# Redesigning an antibody Fv against an immunity protein domain, one mutant at a time

The target is the Colicin D immunity protein domain-containing protein from Saprospira grandis, possibly just one domain of it: MLKKIATDINRLADMIWGEDYYDETEIDEFATAIDVDLGLYQLDSRKRYDPELEELRLKFIKILADWESIR

The starting binder is an antibody Fv, with heavy-chain residues marked H:, light-chain residues marked L:, and each chain numbered sequentially from its first residue: VH: EVQLVESGGGLVQPGGSLRLSCATSGYISDYGSMHWMRQAPGKGLEWVAGIELDDGSTSYADSVKGRFTISVDKSKNTLYLQMNSLRAEDTAVYYCARSPYTLTGPPTQVFQVWGQGTLVTVSS VL: DIQMTQSPSSLSASVGDRVTITCRASQDISKYLNWYQQKPGKAPKLLIYYASRLNSGVPSRFSGSGSGTDYTLTISSLQPEDFATYYCQQGYSSTSTFGAGTKVEIK

Backbone model:
């Protein structure tokens, strides 16, 4: 599960910064799906703190902030 | 795997009061929200109330506003539903559920974790 | 409140059939639409979230689609364990609402 989320986060970055064009709606919808996936994974976990999950969440937050700054 | 267990259901007369509890096997963090749903016998699902875990904001269905109060005691890992001025139409199985926190767009309510329910019967 | 109109209210189908259930919101809910399965005496189970994403452990024969106000749950090849009641639910507003449900029965 976390590996798939990590892959999706990297793909989101490629959609924003890569060579192919994606409109803002496509990027927004994919970002929303990743956000929900992260939240659902956390609810499935009994861990109070999951460093792998937190690392991915911080990376995702940075990508969202960068995109908001250029859109 | 996080589990939710409801308790406190039973038989009560119209106009009476009852408090439901929802114990969690995990931690109640400051993230996401918790909710009560209900289902009258042979009927569909109805959302009743929700509480945002970060700031304690509450929301209620119109059918229960002013009569029901949702609350959380994080130190006991327990969600509550205080039900006052009960009516026959409040008869249902009551479920608690948990929804994740999200960063983007409007708040999303996705009920991933449900309890098994507790029956409330309001009958004279 | 956002009203959710679910159809059909019930259907009869055979094992192996393709089953389609629809849900219409009274306003644009931007894909914040979830699907649940419920069997008698059991709590609902999340199948699909954000219109089209499968919850963990849900078989791939379940799929969701839609945007705006119109959403669809599809079971590509109905199995015996899929006879249940299905609900849509909007997660767009803080006052969530459910569709009335669709009972899928054995023909």
């Amino acid at each position: 599960m976390l590996k798939k989320i990590a892959t999706d986060i990297n793909r989101l970055a490629d959609m924003i910064w890569g060579e192919d064009y994606y409109d803002e709606t496509e990027i927004d919808e994919f970002a929303t799906a990743i956000d929900v996936d992260l939240g659902l994974y956390q609810l499935d976990s009994r861990k109070r703190y999951d460093p792998e999950l937190e690392e991915l969440r911080l990376k995702f937050i940075k990508i969202l902030a960068d995109w908001e700054s250029i859109r | 795997e996080v589990q939710l267990v409801e308790s406190g259901g039973g038989l009560v007369q119209p106009g009476g009061s009852l408090r439901l509890s929802c114990a969690t096997s995990g931690y109640i963090s400051d993230y996401g929200s918790m909710h009560w749903m209900r289902q009258a016998p042979g009927k569909g699902l109805e959302w009743v109330a929700g509480i945002e875990l970060d700031d304690g904001s509450t929301s209620y269905a119109d059918s229960v506003k002013g009569r029901f109060t949702i609350s959380v005691d994080k130190s006991k890992n327990t969600l509550y539903l205080q039900m006052n001025s009960l009516r026959a139409e409040d008869t249902a199985v009551y479920y608690c559920a948990r929804s994740p926190y999200t960063l983007t767009g409007p708040p999303t309510q996705v009920f991933q974790v449900w309890g098994q329910g507790t029956l409330v019967t309001v009958s004279s | 409140d956002i009203q959710m109109t679910q159809s059909p209210s019930s259907l009869s189908a055979s094992v192996g059939d393709r089953v389609t259930i629809t849900c219409r919101a009274s306003q644009d809910i931007s894909k914040y639409l979830n699907w649940y399965q419920q069997k008698p005496g059991k709590a609902p189970k999340l199948l699909i979230y954000y219109a089209s994403r499968l919850n963990s452990g849900v078989p791939s024969r379940f799929s969701g689609s839609g945007s705006g106000t119109d959403y669809t749950l599809t079971i590509s090849s109905l199995q015996p364990e899929d006879f249940a009641t299905y609900y849509c639910q909007q997660g767009y507003s803080s006052t969530s609402t459910f569709g009335a449900g669709t009972k899928v029965e054995i023909k």

Structures and binding outcomes alike are computed, the outcomes from how well a modelled interface scores, and nothing here has been measured.

1. The H:Y31D + H:V110I mutant should bind the target more avidly than the running best, which at this point is the starting design. H:Y31, in CDR-H1, makes only slight contact with the target's Q42, and so does the aspartate that replaces it. H:V110, in CDR-H3, sits against the target's L40; as isoleucine it rests on V36 instead. Nearby, H:Q112 gains a hydrogen bond to the backbone of L40, while H:S25 loses a backbone hydrogen bond to R46. Isoleucine's extra bulk may suit this greasy patch, but the two changes came together and can't be credited separately. Both are carried forward.

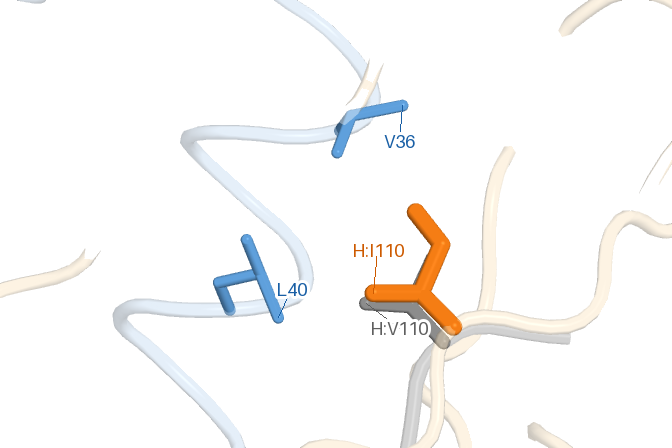
Close-up of H:V110I with the target's V36 and L40; the old side chain is gray, the new one orange and the target's residues blue. Each close-up shows one of several predicted models, with close polar atoms joined by dashes; a bond that most other predictions lack is treated as absent in the text.

2. Let's talk about H:L103I, in CDR-H3. It isn't predicted to change binding to the target. The leucine lies against the target's F60 and I61, and its backbone hydrogen-bonds to D35. Isoleucine keeps all of that and adds some contact with D35. The likely reason for the tie is that the two side chains are equally large and equally oily, and the hydrogen bond belongs to the backbone in either case. The running best stays as it was, with leucine here.

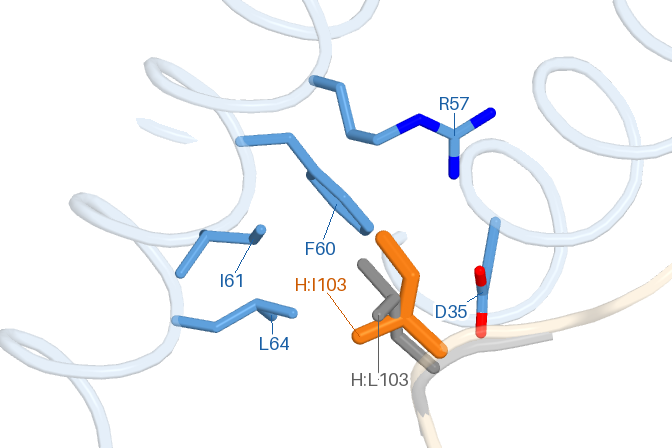
Close-up of H:L103I with the target's D35, R57, F60, I61 and L64.

3. Seemingly, the H:R98Y + L:Y49W variant's predicted affinity for the target, compared with that of the running best, is much lower. H:R98, in CDR-H3, rests on the target's L43. L:Y49, a framework residue just before CDR-L2, touches V36, D37 and L40 and hydrogen-bonds to D37. The model can't place either new side chain reliably, so there are no new contacts to read. One plausible problem is that tryptophan is bulkier than tyrosine and lacks its hydroxyl, but the pair doesn't show which change does the harm. Neither is kept.

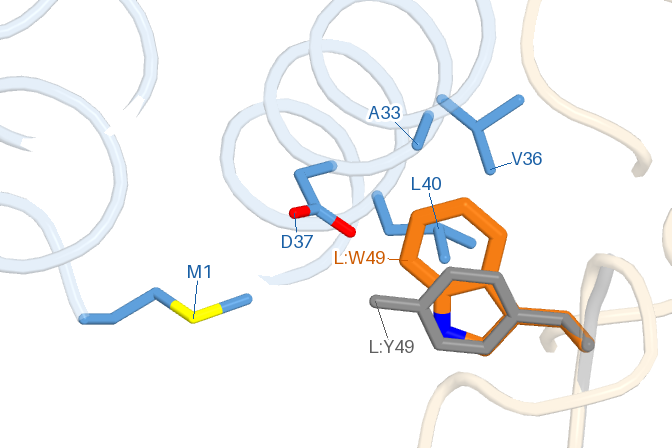
Close-up of L:Y49W, laid onto the earlier design's pose, with the target's M1, A33, V36, D37 and L40.

4. With L:R53F installed, the binder is predicted to prove a far inferior binder. L:R53, in CDR-L2, forms salt bridges with the target's D8 and D37 and leans on A33, though it also sits near K4, which carries the same positive charge. The model offers no dependable position for the phenylalanine. The inference is simple: phenylalanine has no charge, so it can't answer two acids as arginine does, and that seems to matter far more than relief from K4. The arginine stays in the running best.

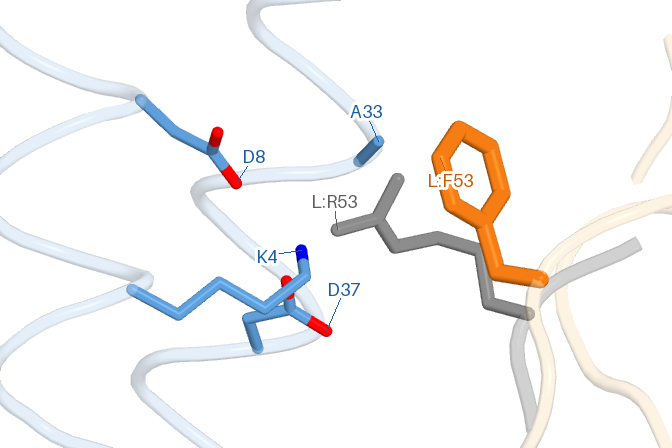
Close-up of L:R53F with the target's K4, D8, A33 and D37.

5. If H:R98L were made, binding of this binder to the target would probably be untouched. In CDR-H3, the arginine's listed contact is with the target's L43, and the leucine rests on that same residue. Arginine has no acidic partner here, so giving up its charge probably costs little, while leucine offers an oily surface to an oily neighbour. The running best keeps its arginine.

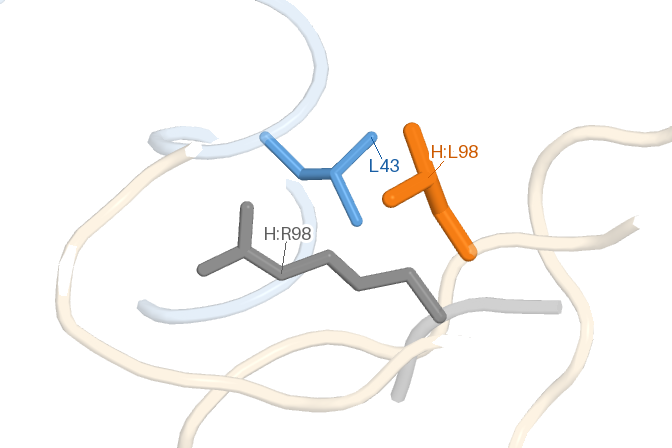
Close-up of H:R98L with the target's L43.

6. The L:Y49F mutant should bind the target less avidly than the running best. This framework position was changed to tryptophan earlier, in company with another edit; here it changes alone. Phenylalanine still lies against the target's V36, D37 and L40, as the tyrosine does, but the hydrogen bond to D37 is gone. H:Q112 also loses its contact with L43. Since phenylalanine is tyrosine without the hydroxyl, the missing polar group beside an acid is the likely cost. The tyrosine remains.

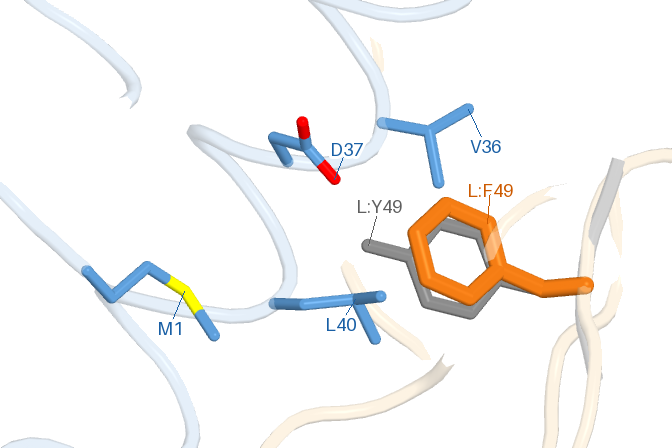
Close-up of L:Y49F with the target's M1, V36, D37 and L40.

7. Let's talk about H:Y101N, in CDR-H3. It isn't predicted to change binding to the target. The tyrosine only grazes the target's G39 and R57; the smaller, polar asparagine grazes G39 alone. With so little contact at stake on either side, there is probably not much to lose. The running best goes on with its tyrosine.

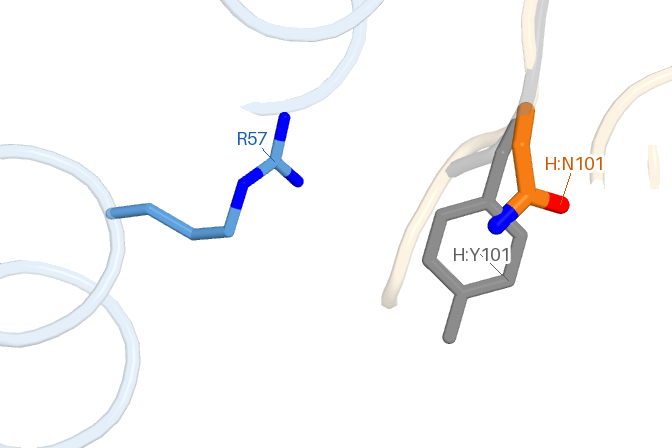
Close-up of H:Y101N with the target's R57.

8. Seemingly, the H:P100H + H:Q112I variant's predicted affinity for the target, compared with that of the running best, is lower. Both positions are in CDR-H3. H:P100 sits against the target's G39, L40 and L43. H:Q112 touches L40 and L43, and hydrogen-bonds to D44 and to the backbone of L40. Neither replacement gets a trustworthy position in the model. Isoleucine can't hydrogen-bond through its side chain, which may leave D44 unanswered, but the histidine could equally be at fault. Both edits are dropped.

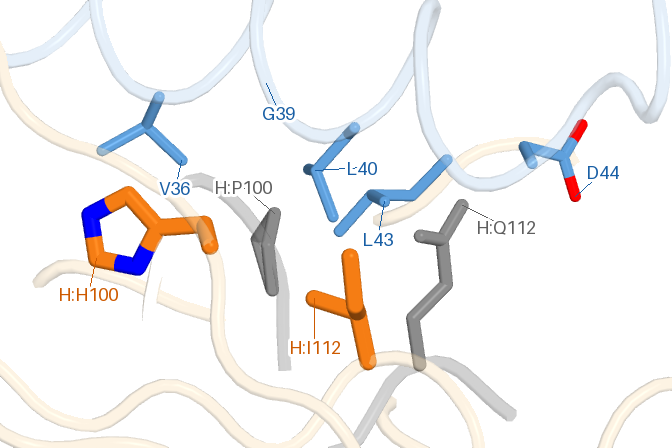
Close-up of H:Q112I and H:P100H with the target's V36, G39, L40, L43 and D44.

9. With H:T104R + L:Y32R installed, the binder is predicted to prove a superior binder. H:T104, in CDR-H3, hydrogen-bonds to the target's D35 through both its side chain and its backbone. The arginine keeps the backbone bond, forms a salt bridge with D28 and reaches A31, D35 and L64. L:Y32, in CDR-L1, rests on T32, whereas its arginine replacement only brushes it. The new charge pairing with D28 is the likeliest source of the gain, though the pair was never split. Both arginines join the running best.

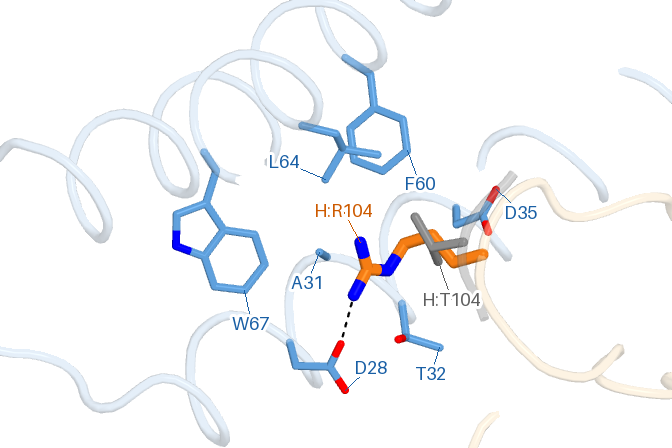
Close-up of H:T104R with the target's D28, A31, T32, D35, F60, L64 and W67.

10. If H:Y101Q + L:Y50M were made, binding of this binder to the target would probably be compromised. H:Y101, in CDR-H3, just grazes the target's G39, and glutamine adds only a faint touch on D35. L:Y50, in CDR-L2, lies against T32 and A33; methionine shifts to V36. Elsewhere, H:R104 gains a hydrogen bond to the backbone of D28 but comes near R71, a like charge. Trading T32 and A33 for V36 may be a poor exchange, but these contacts don't settle which edit is to blame. The running best is unchanged.

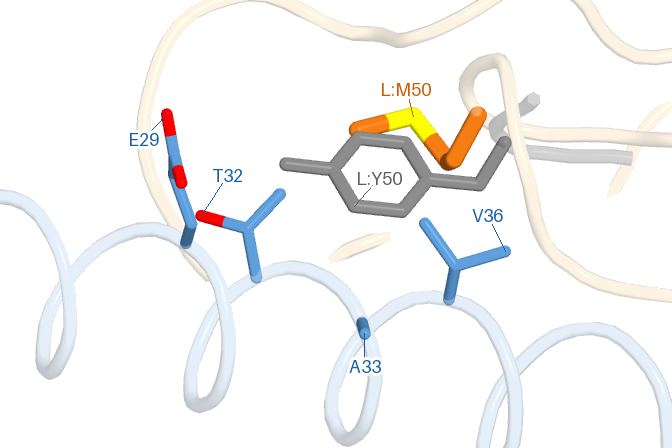
Close-up of L:Y50M with the target's E29, T32, A33 and V36.

11. The H:I28T mutant should bind the target more avidly than the running best. Position 28 is in CDR-H1, and neither the isoleucine nor the threonine makes any steady contact with the target. The one recorded difference is far off, where L:R53 now also lies against D37. The contacts don't explain the gain. Threonine is more polar than isoleucine, which may suit a spot that touches nothing on the target, but that is only a guess. The threonine is carried forward.

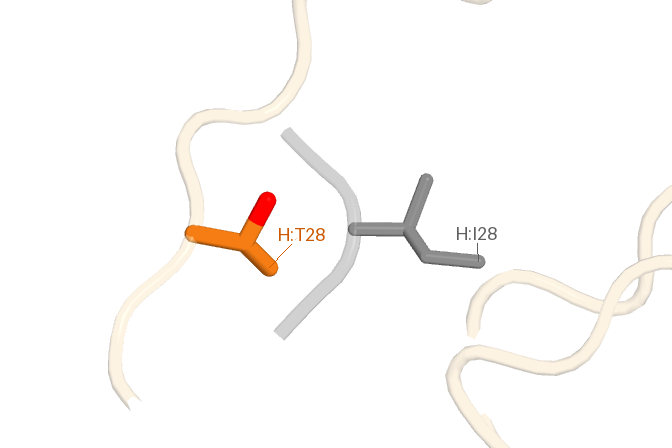
Close-up of H:I28T, with the old binder laid onto the new pose and no target residue close enough to be drawn.

12. Let's talk about H:Y27D + H:P100W. It is predicted to hurt binding to the target badly. H:Y27, in CDR-H1, sits against the target's R48, and H:P100, in CDR-H3, covers G39, L40 and L43. The model settles on no firm position for either replacement. Tryptophan is far larger than proline and may not fit where proline does, but losing the tyrosine could matter as well, and the pair can't separate them. Both original residues stay.

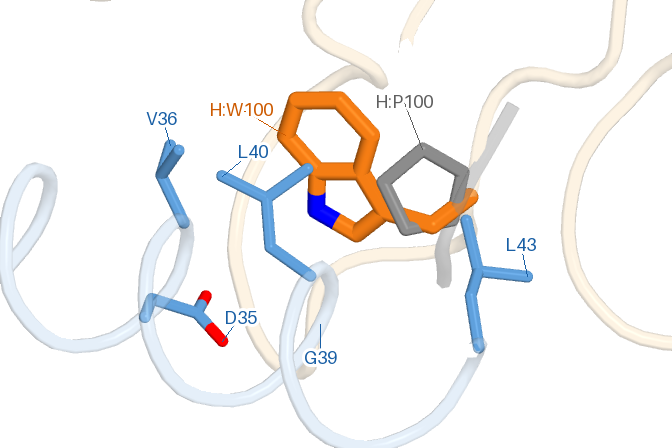
Close-up of H:P100W with the target's D35, V36, G39, L40 and L43.

13. Seemingly, the L:Y50L variant's predicted affinity for the target, compared with that of the running best, is higher. This is the CDR-L2 position where methionine appeared earlier alongside another edit. The tyrosine hydrogen-bonds to the backbone of the target's E29 and rests on T32 and A33. Leucine gives up that bond and lies against A33 and V36. A compact oily side chain probably suits these two oily neighbours. Methionine reached V36 but not A33, so touching V36 alone may not be enough. Leucine enters the running best.

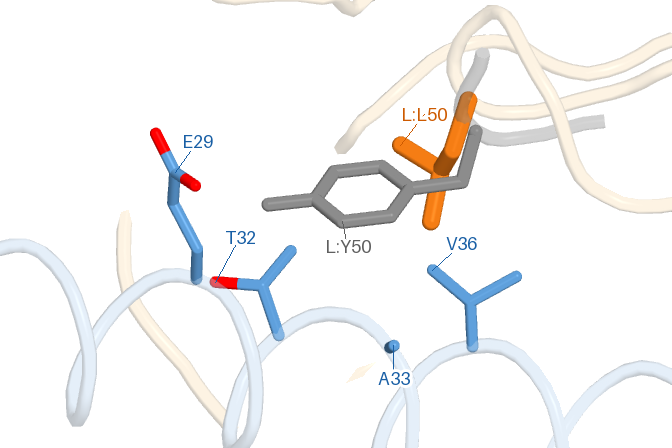
Close-up of L:Y50L with the target's E29, T32, A33 and V36.

14. With H:L103I installed, the binder is predicted to prove an equivalent binder. This CDR-H3 substitution is back, now on a running best that has changed around it. Leucine and isoleucine alike rest on the target's F60 and I61, with the backbone hydrogen bond to D35 intact. As before, swapping one oily side chain for another of the same size seems to leave little to gain or lose. Leucine stays for now.

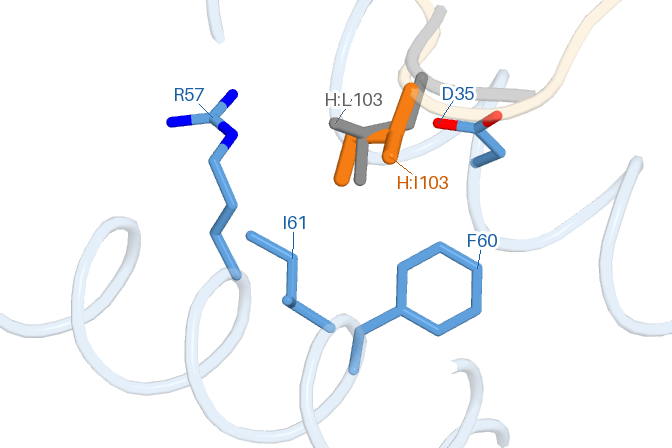
Close-up of H:L103I with the target's D35, R57, F60 and I61.

15. If H:L103I + H:Q112Y were made, binding of this binder to the target would probably be improved. In CDR-H3, isoleucine 103 keeps F60, I61 and the backbone bond to the target's D35, and adds R57. H:Q112 touches L40 and L43 and hydrogen-bonds to the backbone of L40; tyrosine holds both leucines and gains a hydrogen bond to D44. H:Y101 now rests on R57 too. Because H:L103I alone made no difference on this same background, the gain probably depends on the tyrosine, which pairs an aromatic ring with a polar hydroxyl. Both edits are kept.

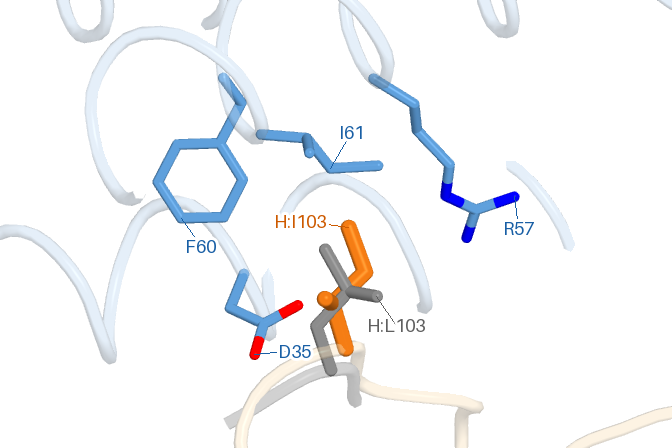
Close-up of H:L103I with the target's D35, R57, F60 and I61.

That last mutant is the overall best, predicted to bind far better than the starting design. It carries H:I28T, H:Y31D, H:L103I, H:T104R, H:V110I, H:Q112Y, L:Y32R and L:Y50L: VH: EVQLVESGGGLVQPGGSLRLSCATSGYTSDDGSMHWMRQAPGKGLEWVAGIELDDGSTSYADSVKGRFTISVDKSKNTLYLQMNSLRAEDTAVYYCARSPYTIRGPPTQIFYVWGQGTLVTVSS VL: DIQMTQSPSSLSASVGDRVTITCRASQDISKRLNWYQQKPGKAPKLLIYLASRLNSGVPSRFSGSGSGTDYTLTISSLQPEDFATYYCQQGYSSTSTFGAGTKVEIK

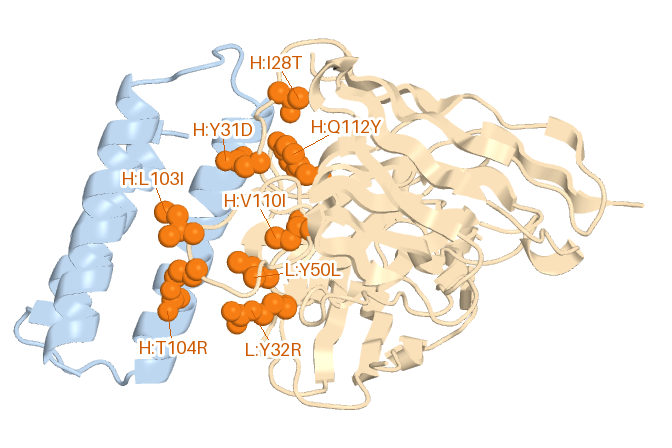
The whole final complex, with the target pale blue, the binder pale orange and the side chains that differ from the start shown as orange spheres.

What does this target want from a binder? The predictions favor side chains that answer its acids while covering the oily patches between them. On the light chain, L:53 should stay arginine for D37, and L:49 should stay tyrosine, since losing only its hydroxyl already costs predicted binding. L:50 favors a compact oily residue such as leucine over tyrosine; methionine is doubtful, having been tried only in company.

In CDR-H3, H:104 seems to suit an arginine facing D28, and H:112 a tyrosine that can cover L40 and L43 and still hydrogen-bond to D44. H:103 needs an oily side chain against F60 and I61, with leucine and isoleucine interchangeable when swapped alone. H:98 tolerates leucine as well as arginine. Proline is the safe choice at H:100, as both mutants that replaced it fared worse, though each carried a second edit. H:101 tolerates asparagine.

The clearest thing to avoid is removing a charged or polar group that faces an acid, as L:R53F and L:Y49F do. Large aromatic replacements at L:49 and H:100 also look risky, though neither was tested alone. And H:I28T is a reminder that a predicted gain can come from a position that never touches the target, for reasons the contacts don't reveal.